Designing a nanobody against a DUF6980 domain-containing protein

The target is a DUF6980 domain-containing protein from Alphaproteobacteria.

Target sequence: MIESTLRDDFPDLFRFIDRGECGLGYSARFREFHLAIEPGSSAVQGLTFCPFSGKPLPSSLRNVFFDALEAMGLINGLADVDKAPAEFQSELWWLSRGLPA

Starting nanobody, numbered sequentially along its chain: QVQLVESGGRLVQTGGSLRLSCAASGDTSSILVNGWFRQAPGKEREFVAAIDVASGSTYYADSVAGRFTISRDNAKNTVALQMNSLKPEDTAIYYCAALVRISPSKSERYWGQGTQVTVSS

Here is the predicted structure of the unmutated complex.
């Protein structure tokens, strides 16, 4: 699984993400690493480099995700996610396409 | 870059059938989704059908579901739209579309020139 490869490449980052004690997070659907901006908000800041290793993180696929939904006639953003194919409900939609960093 | 060329549009009678074809050339390995859209005179371009290249899953507008079938020949990089039980309201210019990955985190949609379908009453 690609997540295990990411965990091997960024072990300190995932340790803090898994502990949930800080605002570091990962969205598997969007392959997106982020930092929560404030408590009680869904607002996040995307990360481009690992703050522990300094290595570049893979780019977020959020824009490609919604472009694909629109190409399938699903034009209402998050409101249409449940109508998307099963693979779009997890990381499978980008794993099956081999989308690199 | 991807170029798309549609063919097969013509005049048909109500209740008839027609098959549209779209040939893709260029960097076709980067195509994520193929689709068909249509535009009738005085209306906005609307979604008709799409096929996800990786999974083969297909999607249809409610107005054409059960009558139209999209398919893709991956070896030939062609996508087709089989249109059955045609109605006068299906009259439109039909556009082939491709969503193409242009960088690791960006995609872009490409369009063909369109092919005219006219359904007479």
């Amino acid at each position: 699984m690609i997540e295990s490869t990411l965990r091997d490449d960024f072990p300190d980052l995932f340790r803090f993400i898994d502990r949930g004690e800080c605002g570091l997070g990962y969205s598997a659907r969007f392959r997106e690493f982020h930092l929560a901006i404030e408590p009680g908000s869904s607002a996040v800041q995307g990360l481009t480099f690992c703050p522990f290793s300094g290595k570049p993180l893979p780019s977020s696929l959020r824009n490609v995700f919604f472009d694909a939904l629109e190409a399938m006639g699903l034009i209402n953003g998050l409101a249409d996610v449940d109508k998307a194919p099963a693979e779009f409900q997890s990381e499978l939609w980008w794993l099956s396409r081999g989308l690199p960093a | 870059q991807v170029q798309l060329v549609e063919s097969g549009g013509r005049l048909v009678q109500t209740g008839g059938s027609l098959r549209l074809s779209c040939a893709a050339s260029g960097d076709t390995s980067s195509i994520l989704v193929n689709g068909w859209f249509r535009q009738a005179p005085g209306k906005e371009r609307e979604f008709v059908a799409a096929i996800d290249v990786a999974s083969g899953s297909t999607y249809y507008a409610d107005s054409v579901a059960g009558r139209f079938t999209i398919s893709r020949d991956n070896a030939k990089n062609t996508v087709a739209l089989q249109m059955n039980s045609l109605k006068p309201e299906d009259t439109a210019i039909y556009y082939c579309a491709a969503l193409v990955r242009i960088s690791p985190s960006k995609s872009e949609r490409y369009w063909g020139q369109g092919t005219q379908v006219t359904v007479s009453s």

All the complexes described here are computer models, and the binding outcomes are predictions drawn from them, not measurements.

Would V33I, in the binder's CDR1, outcompete the starting design for the target? Yes, it is predicted to. Val33 touches only the target's Ala71, while isoleucine, one carbon larger, also reaches Ala68 and Met72. Fuller coverage of this nonpolar helical patch probably explains the gain, which comes even though the binder's Ser55 loses a hydrogen bond to the target's Glu87. This variant becomes the reference, the design that the next step builds on and is compared with.

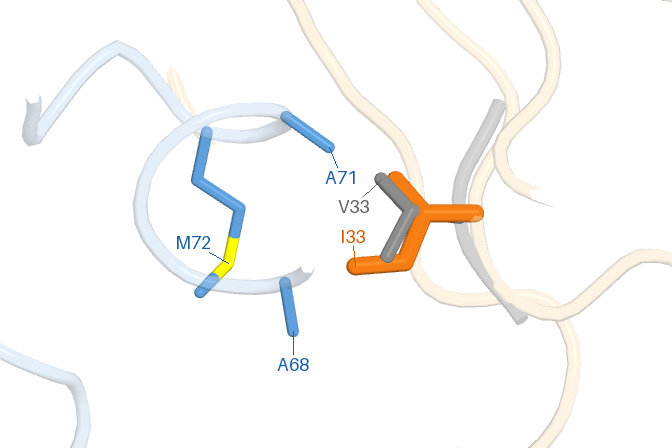
V33I beside Ala68, Ala71 and Met72, with the old side chain in gray, the new one in orange and the target's residues in blue. Here and below, any dashes link polar atoms that lie close in one sampled model; the text counts only contacts that most of the models share.

Is I33Q, at the same position, predicted to be beneficial, detrimental or neutral? Strongly detrimental. The contacts of Ile33 with the target's Ala68, Ala71 and Met72 give way to a complex that cannot be modeled reliably. A likely reason is that glutamine's polar amide finds no hydrogen-bonding partner among these side chains. Ile33 stays.

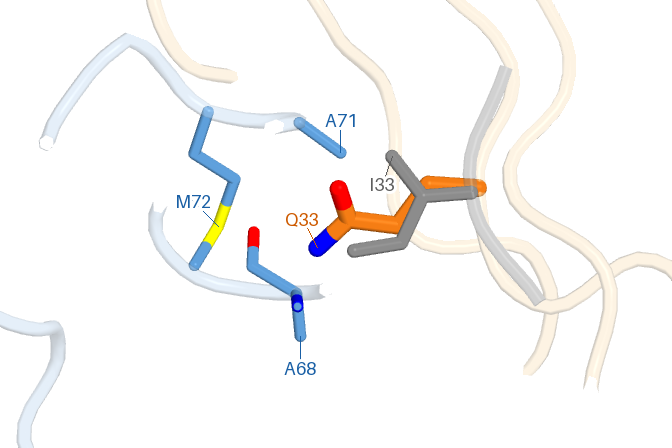
I33Q laid onto the earlier design's pose, with the target's Ala68, Ala71 and Met72.

Is a variant carrying both D52W in CDR2 and L99F in CDR3 worse at binding than the reference? Yes, far worse in the prediction, and its placement is uncertain. In the reference, Asp52 forms a salt bridge with the target's Arg97, despite lying near the like-charged Glu87, and the binder's Leu99 rests against the target's Asp67, Ala68 and Ala71. The pair removes a charge and adds bulk at both sites, so either substitution could be responsible. Neither is kept.

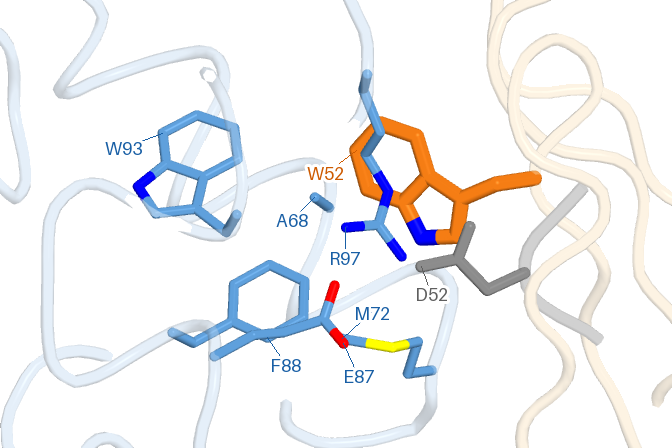
D52W with the target's Met72, Glu87, Phe88, Trp93 and Arg97.

Does I33Y favor or disfavor binding? It is predicted to disfavor it. Tyrosine keeps the contacts with the target's Ala68, Ala71 and Met72 and adds a hydrogen bond to Arg97, while the binder's Pro104 and Ser105 pick up the target's Pro100 and Ser59, respectively. However, the binder's Ala50 loses touch with Met72. The large ring may disturb the fit around it, and the reference keeps isoleucine.

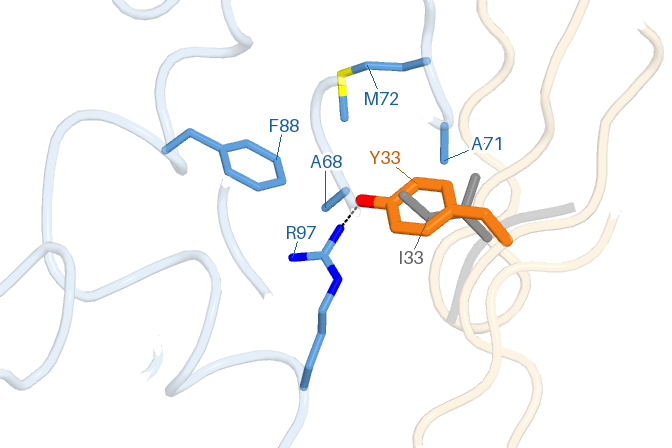
I33Y with the target's Ala68, Ala71, Met72, Phe88 and Arg97.

After L99H, how well does the nanobody bind? Much less well, according to the model, which finds no dependable binding arrangement. The binder's Leu99 lies along the target helix at Asp67, Ala68 and Ala71. Histidine is flatter and more polar, and presumably a poor match for the alanines' methyl groups. Leucine is retained.

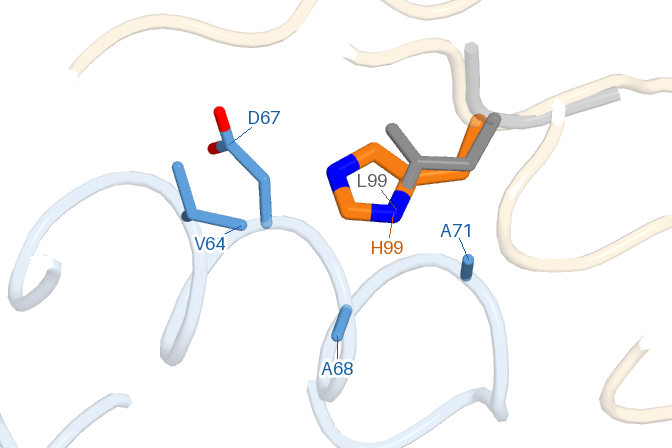
L99H with the target's Val64, Asp67, Ala68 and Ala71.

What is the expected outcome of S107F, in CDR3? Probably greatly diminished binding. Ser107 sits against the target's Val64 and hydrogen-bonds to Asp67, whereas the phenylalanine variant cannot be placed with confidence. Its ring cannot make that bond and may be too large for the space. The substitution is dropped.

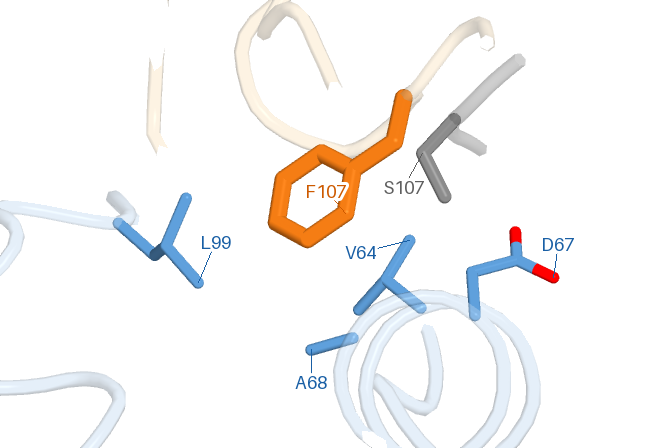
S107F with the target's Val64, Asp67, Ala68 and Leu99.

Would Y59F, in CDR2, outcompete the reference? Plausibly not, as the two look evenly matched in the prediction. Both rings lie against the target's Met72 and Pro85, which suggests that the tyrosine hydroxyl contributes little. With nothing gained, Tyr59 stays.

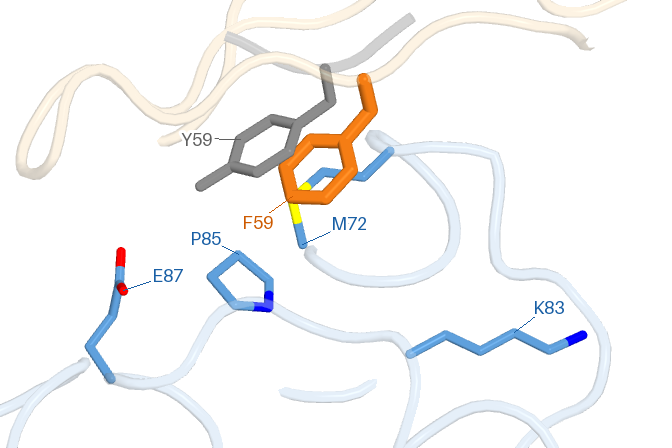
Y59F with the target's Met72, Lys83, Pro85 and Glu87.

Should R109L, in CDR3, count as beneficial, detrimental or neutral? It is computed to be severely detrimental. Arg109 donates a hydrogen bond to the backbone of the target's Glu70, while leucine only grazes Ala71. The shorter, nonpolar side chain seems to give up a useful polar contact for almost nothing, so arginine remains.

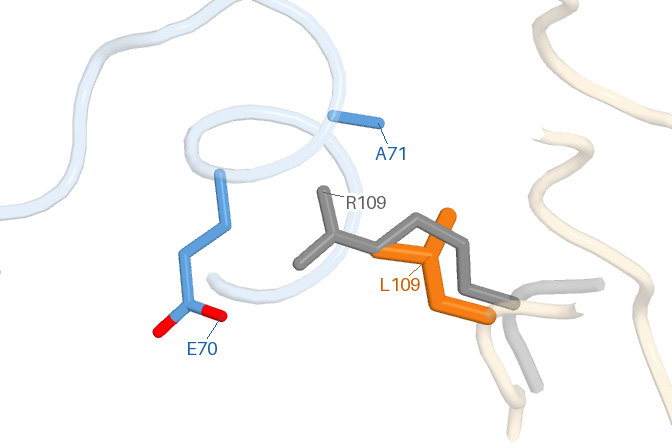
R109L with the target's Glu70 and Ala71.

Does the combination of I33L and S105R bind worse than the reference? Yes, it is predicted to. Leu33 still meets the target's Ala68 and Ala71, but both it and the binder's Ala50 lose contact with Met72. In CDR3, Ser105 only skims the target between Ser59 and Val64, whereas Arg105 settles against Ser59. The binder's Arg101 also ends up near the target's like-charged Arg31. Poorer coverage of Met72 and charge repulsion are both plausible costs, but the substitutions cannot be judged separately, and neither is carried forward.

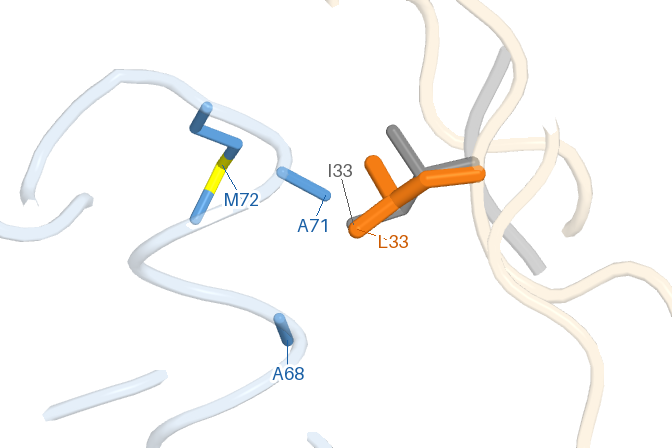
I33L with the target's Ala68, Ala71 and Met72.

Does S107D help or hinder binding? In this reference it is predicted to hinder it greatly. Serine's contact with the target's Val64 and its hydrogen bond to Asp67 give way to an unreliable model. Aspartate would bring a negative charge close to Asp67, but without a trustworthy structure the cause remains open. The reference keeps Ser107.

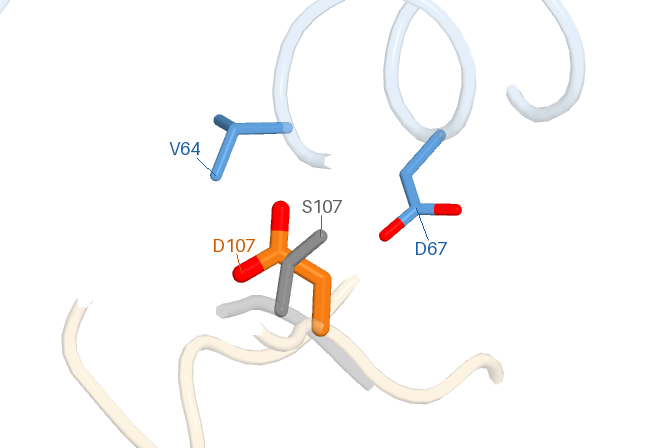
S107D with the target's Val64 and Asp67.

How well does the nanobody bind after R109I? The prediction is far less well than before. Isoleucine merely brushes the target's Asp67 and Ala71 and cannot replace arginine's hydrogen bond to the Glu70 backbone. As with leucine, a nonpolar side chain appears to have little to hold here. Arg109 is kept.

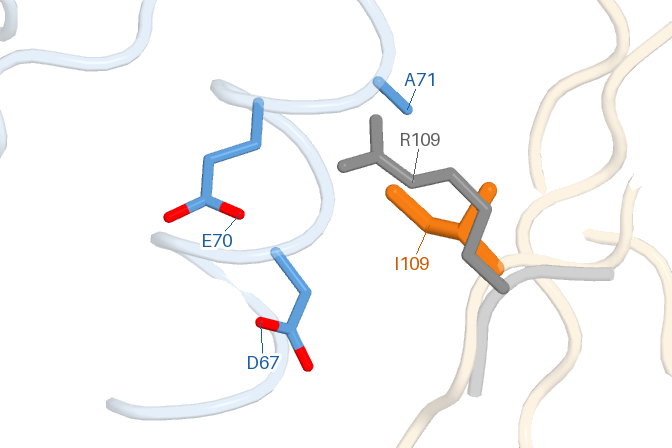
R109I with the target's Asp67, Glu70 and Ala71.

What outcome is expected when D52L and S107P are made together? Probably much weaker binding, with no well-defined complex. Leu52 cannot form aspartate's salt bridge with the target's Arg97, and Pro107 lacks serine's hydroxyl for bonding to Asp67. Proline also restricts the backbone and could reshape CDR3. The blame cannot be divided, and both substitutions are discarded.

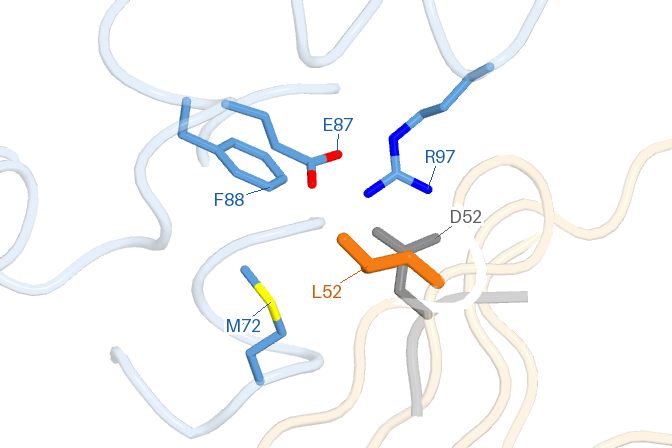
D52L with the target's Met72, Glu87, Phe88 and Arg97.

Would the R109S variant outcompete the reference? No, it is predicted to lose by a wide margin, and its position on the target is unresolved. Serine is polar but probably too short to reach the target's Glu70 backbone as arginine does. Together with leucine and isoleucine, it suggests that this position needs length, positive charge or both. The reference is unchanged.

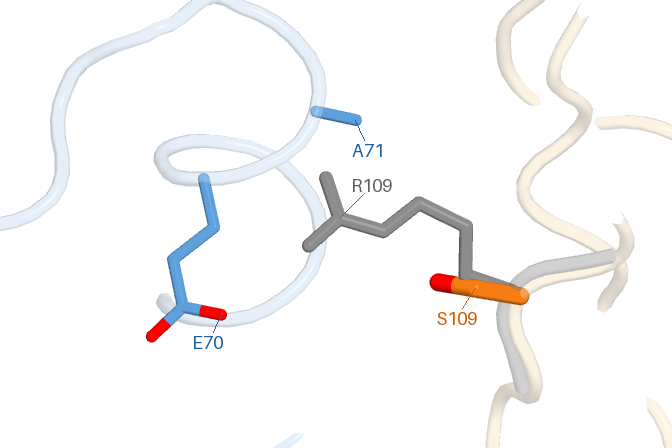
R109S laid onto the earlier design's pose, with the target's Glu70 and Ala71.

Is R101W, in CDR3, expected to be beneficial, detrimental or neutral? Beneficial. Arg101 touches the target's Leu99 and Pro100. Tryptophan keeps those contacts and extends to Leu61, Val64, Trp93, Trp94 and Arg97, a largely hydrophobic site that probably suits a broad aromatic ring better than a charged group. Elsewhere, the binder's Leu32 now leans on Arg97 and hydrogen-bonds to it through its own backbone, and Ser55 regains its bond to the target's Glu87. This variant, carrying Ile33 and Trp101, is the new reference.

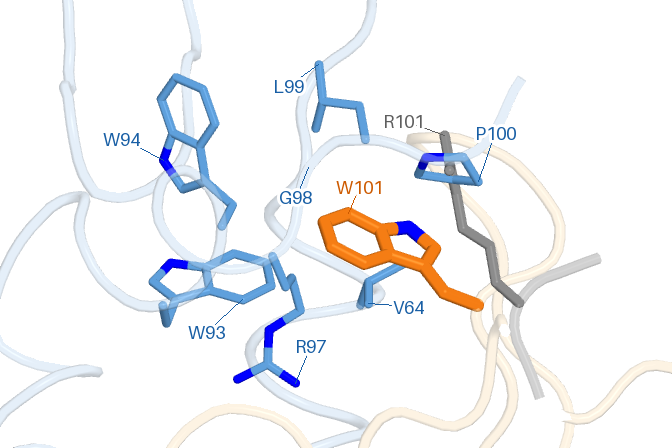
R101W with the target's Val64, Trp93, Trp94, Arg97, Leu99 and Pro100.

Is S55N, in CDR2, worse at binding than the reference? No, their predicted binding is comparable. Asparagine hydrogen-bonds to the target's Glu87, as serine does. The binder's Arg109 gains a salt bridge with the target's Glu70, but Leu32 loses its backbone bond to Arg97 and Trp101 loses contact with Leu61. These shifts may cancel out, and Ser55 stays.

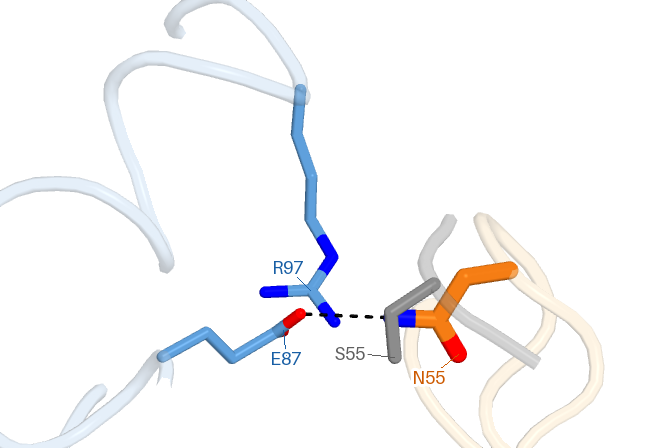
S55N with the target's Glu87 and Arg97.

Does A50F, in CDR2, work for or against binding? The model says against. Alanine touches the target's Met72, and phenylalanine touches both Met72 and Pro85, so the contacts alone do not explain the decline. The ring may crowd a space better suited to a methyl group. Ala50 is retained.

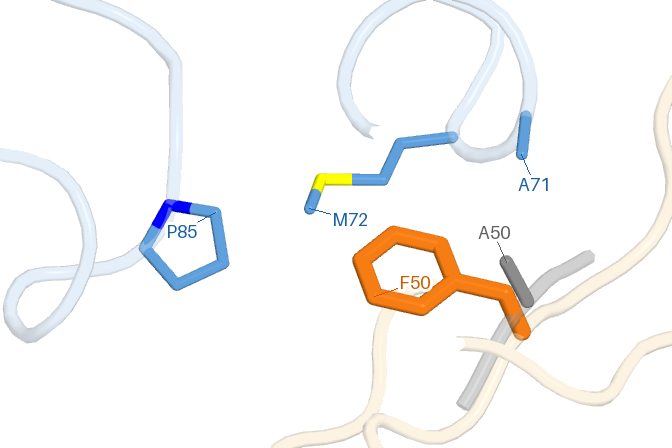
A50F with the target's Ala71, Met72 and Pro85.

After Y59K, how well is the nanobody expected to bind? About as well as before. In the current reference, Tyr59 lies against the target's Met72 and Leu74. Lysine keeps both, reaches Pro85 and hydrogen-bonds to the backbone of Lys83. The binder's Ser105 also gains a backbone hydrogen bond with the target's Asn63, while Trp101 loses contact with Trp94. A long carbon chain can apparently stand in for the ring, but it brings no net advantage and is not adopted.

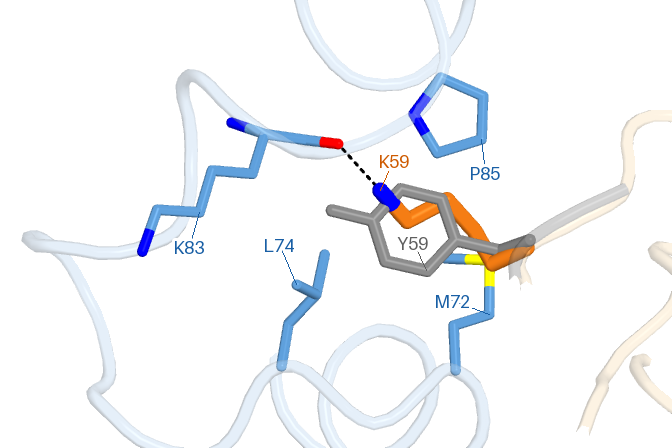
Y59K with the target's Met72, Leu74, Lys83 and Pro85.

What is the expected result of P104T, in CDR3? Probably unchanged binding. Proline makes only glancing contact with the target, whereas threonine hydrogen-bonds to the target's Ser59 and rests against Leu61. The binder's Leu32 meanwhile loses its backbone bond to the target's Arg97, perhaps offsetting the gain. Pro104 stays.

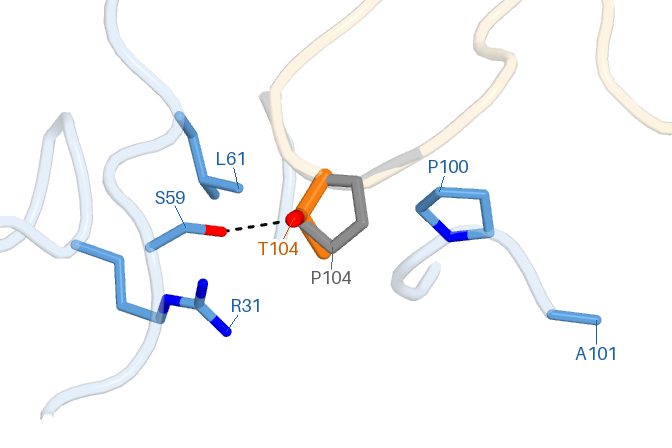
P104T with the target's Arg31, Ser59, Leu61, Pro100 and Ala101.

Would a variant with both Y59R and S107D outcompete the reference? Yes, it is predicted to. Where Tyr59 touches the target's Met72 and Leu74, Arg59 hydrogen-bonds to the Met72 backbone and lies along Leu74 and Pro85. Asp107 stays against the target's Val64 and Asp67, but trades serine's hydrogen bond for a close approach of like charges.

S107D alone fared very badly earlier, so its effect evidently depends on context. Arg59 might compensate for it, or Trp101, absent from that earlier step, might steady CDR3. Because Y59R is never tested alone, the gain belongs to the pair, and both are carried forward.

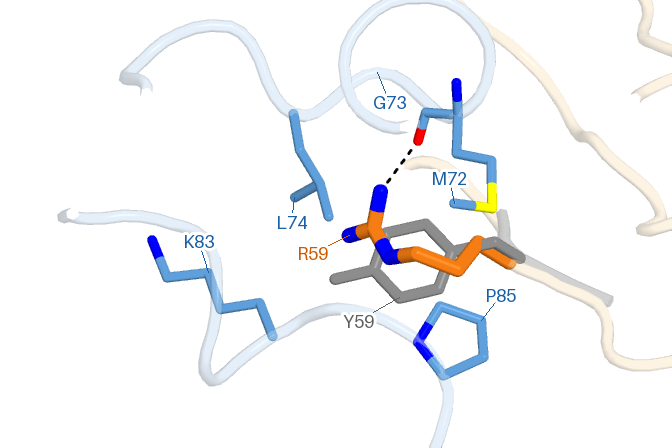
Y59R with the target's Met72, Gly73, Leu74, Lys83 and Pro85.

This variant is the best design overall. It carries V33I, Y59R, R101W and S107D, has a confidently modeled interface, and is predicted to bind far better than the starting nanobody.

Final sequence: QVQLVESGGRLVQTGGSLRLSCAASGDTSSILINGWFRQAPGKEREFVAAIDVASGSTRYADSVAGRFTISRDNAKNTVALQMNSLKPEDTAIYYCAALVWISPSKDERYWGQGTQVTVSS

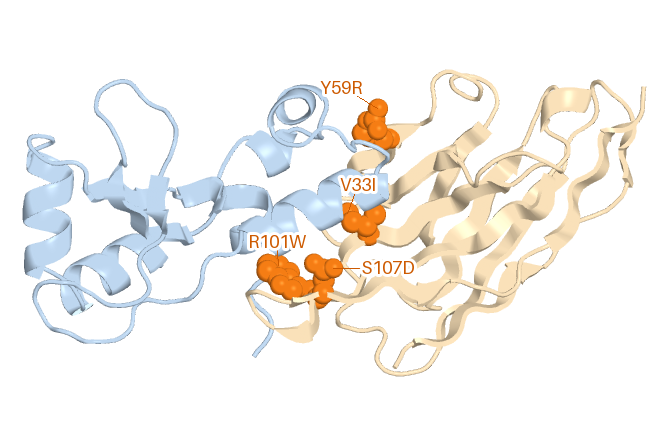
The whole final complex, with the target in pale blue, the binder in pale orange and the side chains that differ from the start as orange spheres.

What does this target want from a binder? The predictions favor well-fitted nonpolar side chains at two sites. The target's helical patch of Ala68, Ala71 and Met72 suits isoleucine at binder position 33, leucine at 99 and a small alanine at 50, with the framework's Phe47 also against Met72. The site lined by the target's Val64, Trp93, Trp94, Leu99 and Pro100 suits a large aromatic, tryptophan, at binder position 101.

Around these sites, the predictions favor polar partners. Binder position 109 does best with arginine, although in the final model it rests against the target's Ala71 without its earlier bond to Glu70. Asp52 pairs with the target's Arg97 and seems worth keeping, though it is only ever replaced alongside another substitution. Serine or asparagine at binder position 55 can bond to the target's Glu87. Position 59 accepts an aromatic ring or a long basic side chain, and position 104 accepts proline or threonine. Position 107 takes serine, or aspartate in the company of Arg59 and Trp101.

The predictions argue against glutamine or tyrosine at binder position 33, histidine at 99, phenylalanine at 50 or 107, and shorter, uncharged replacements for Arg109. Added contacts do not reliably improve predicted binding, so each substitution is best judged by its fit and by what it costs elsewhere in the interface.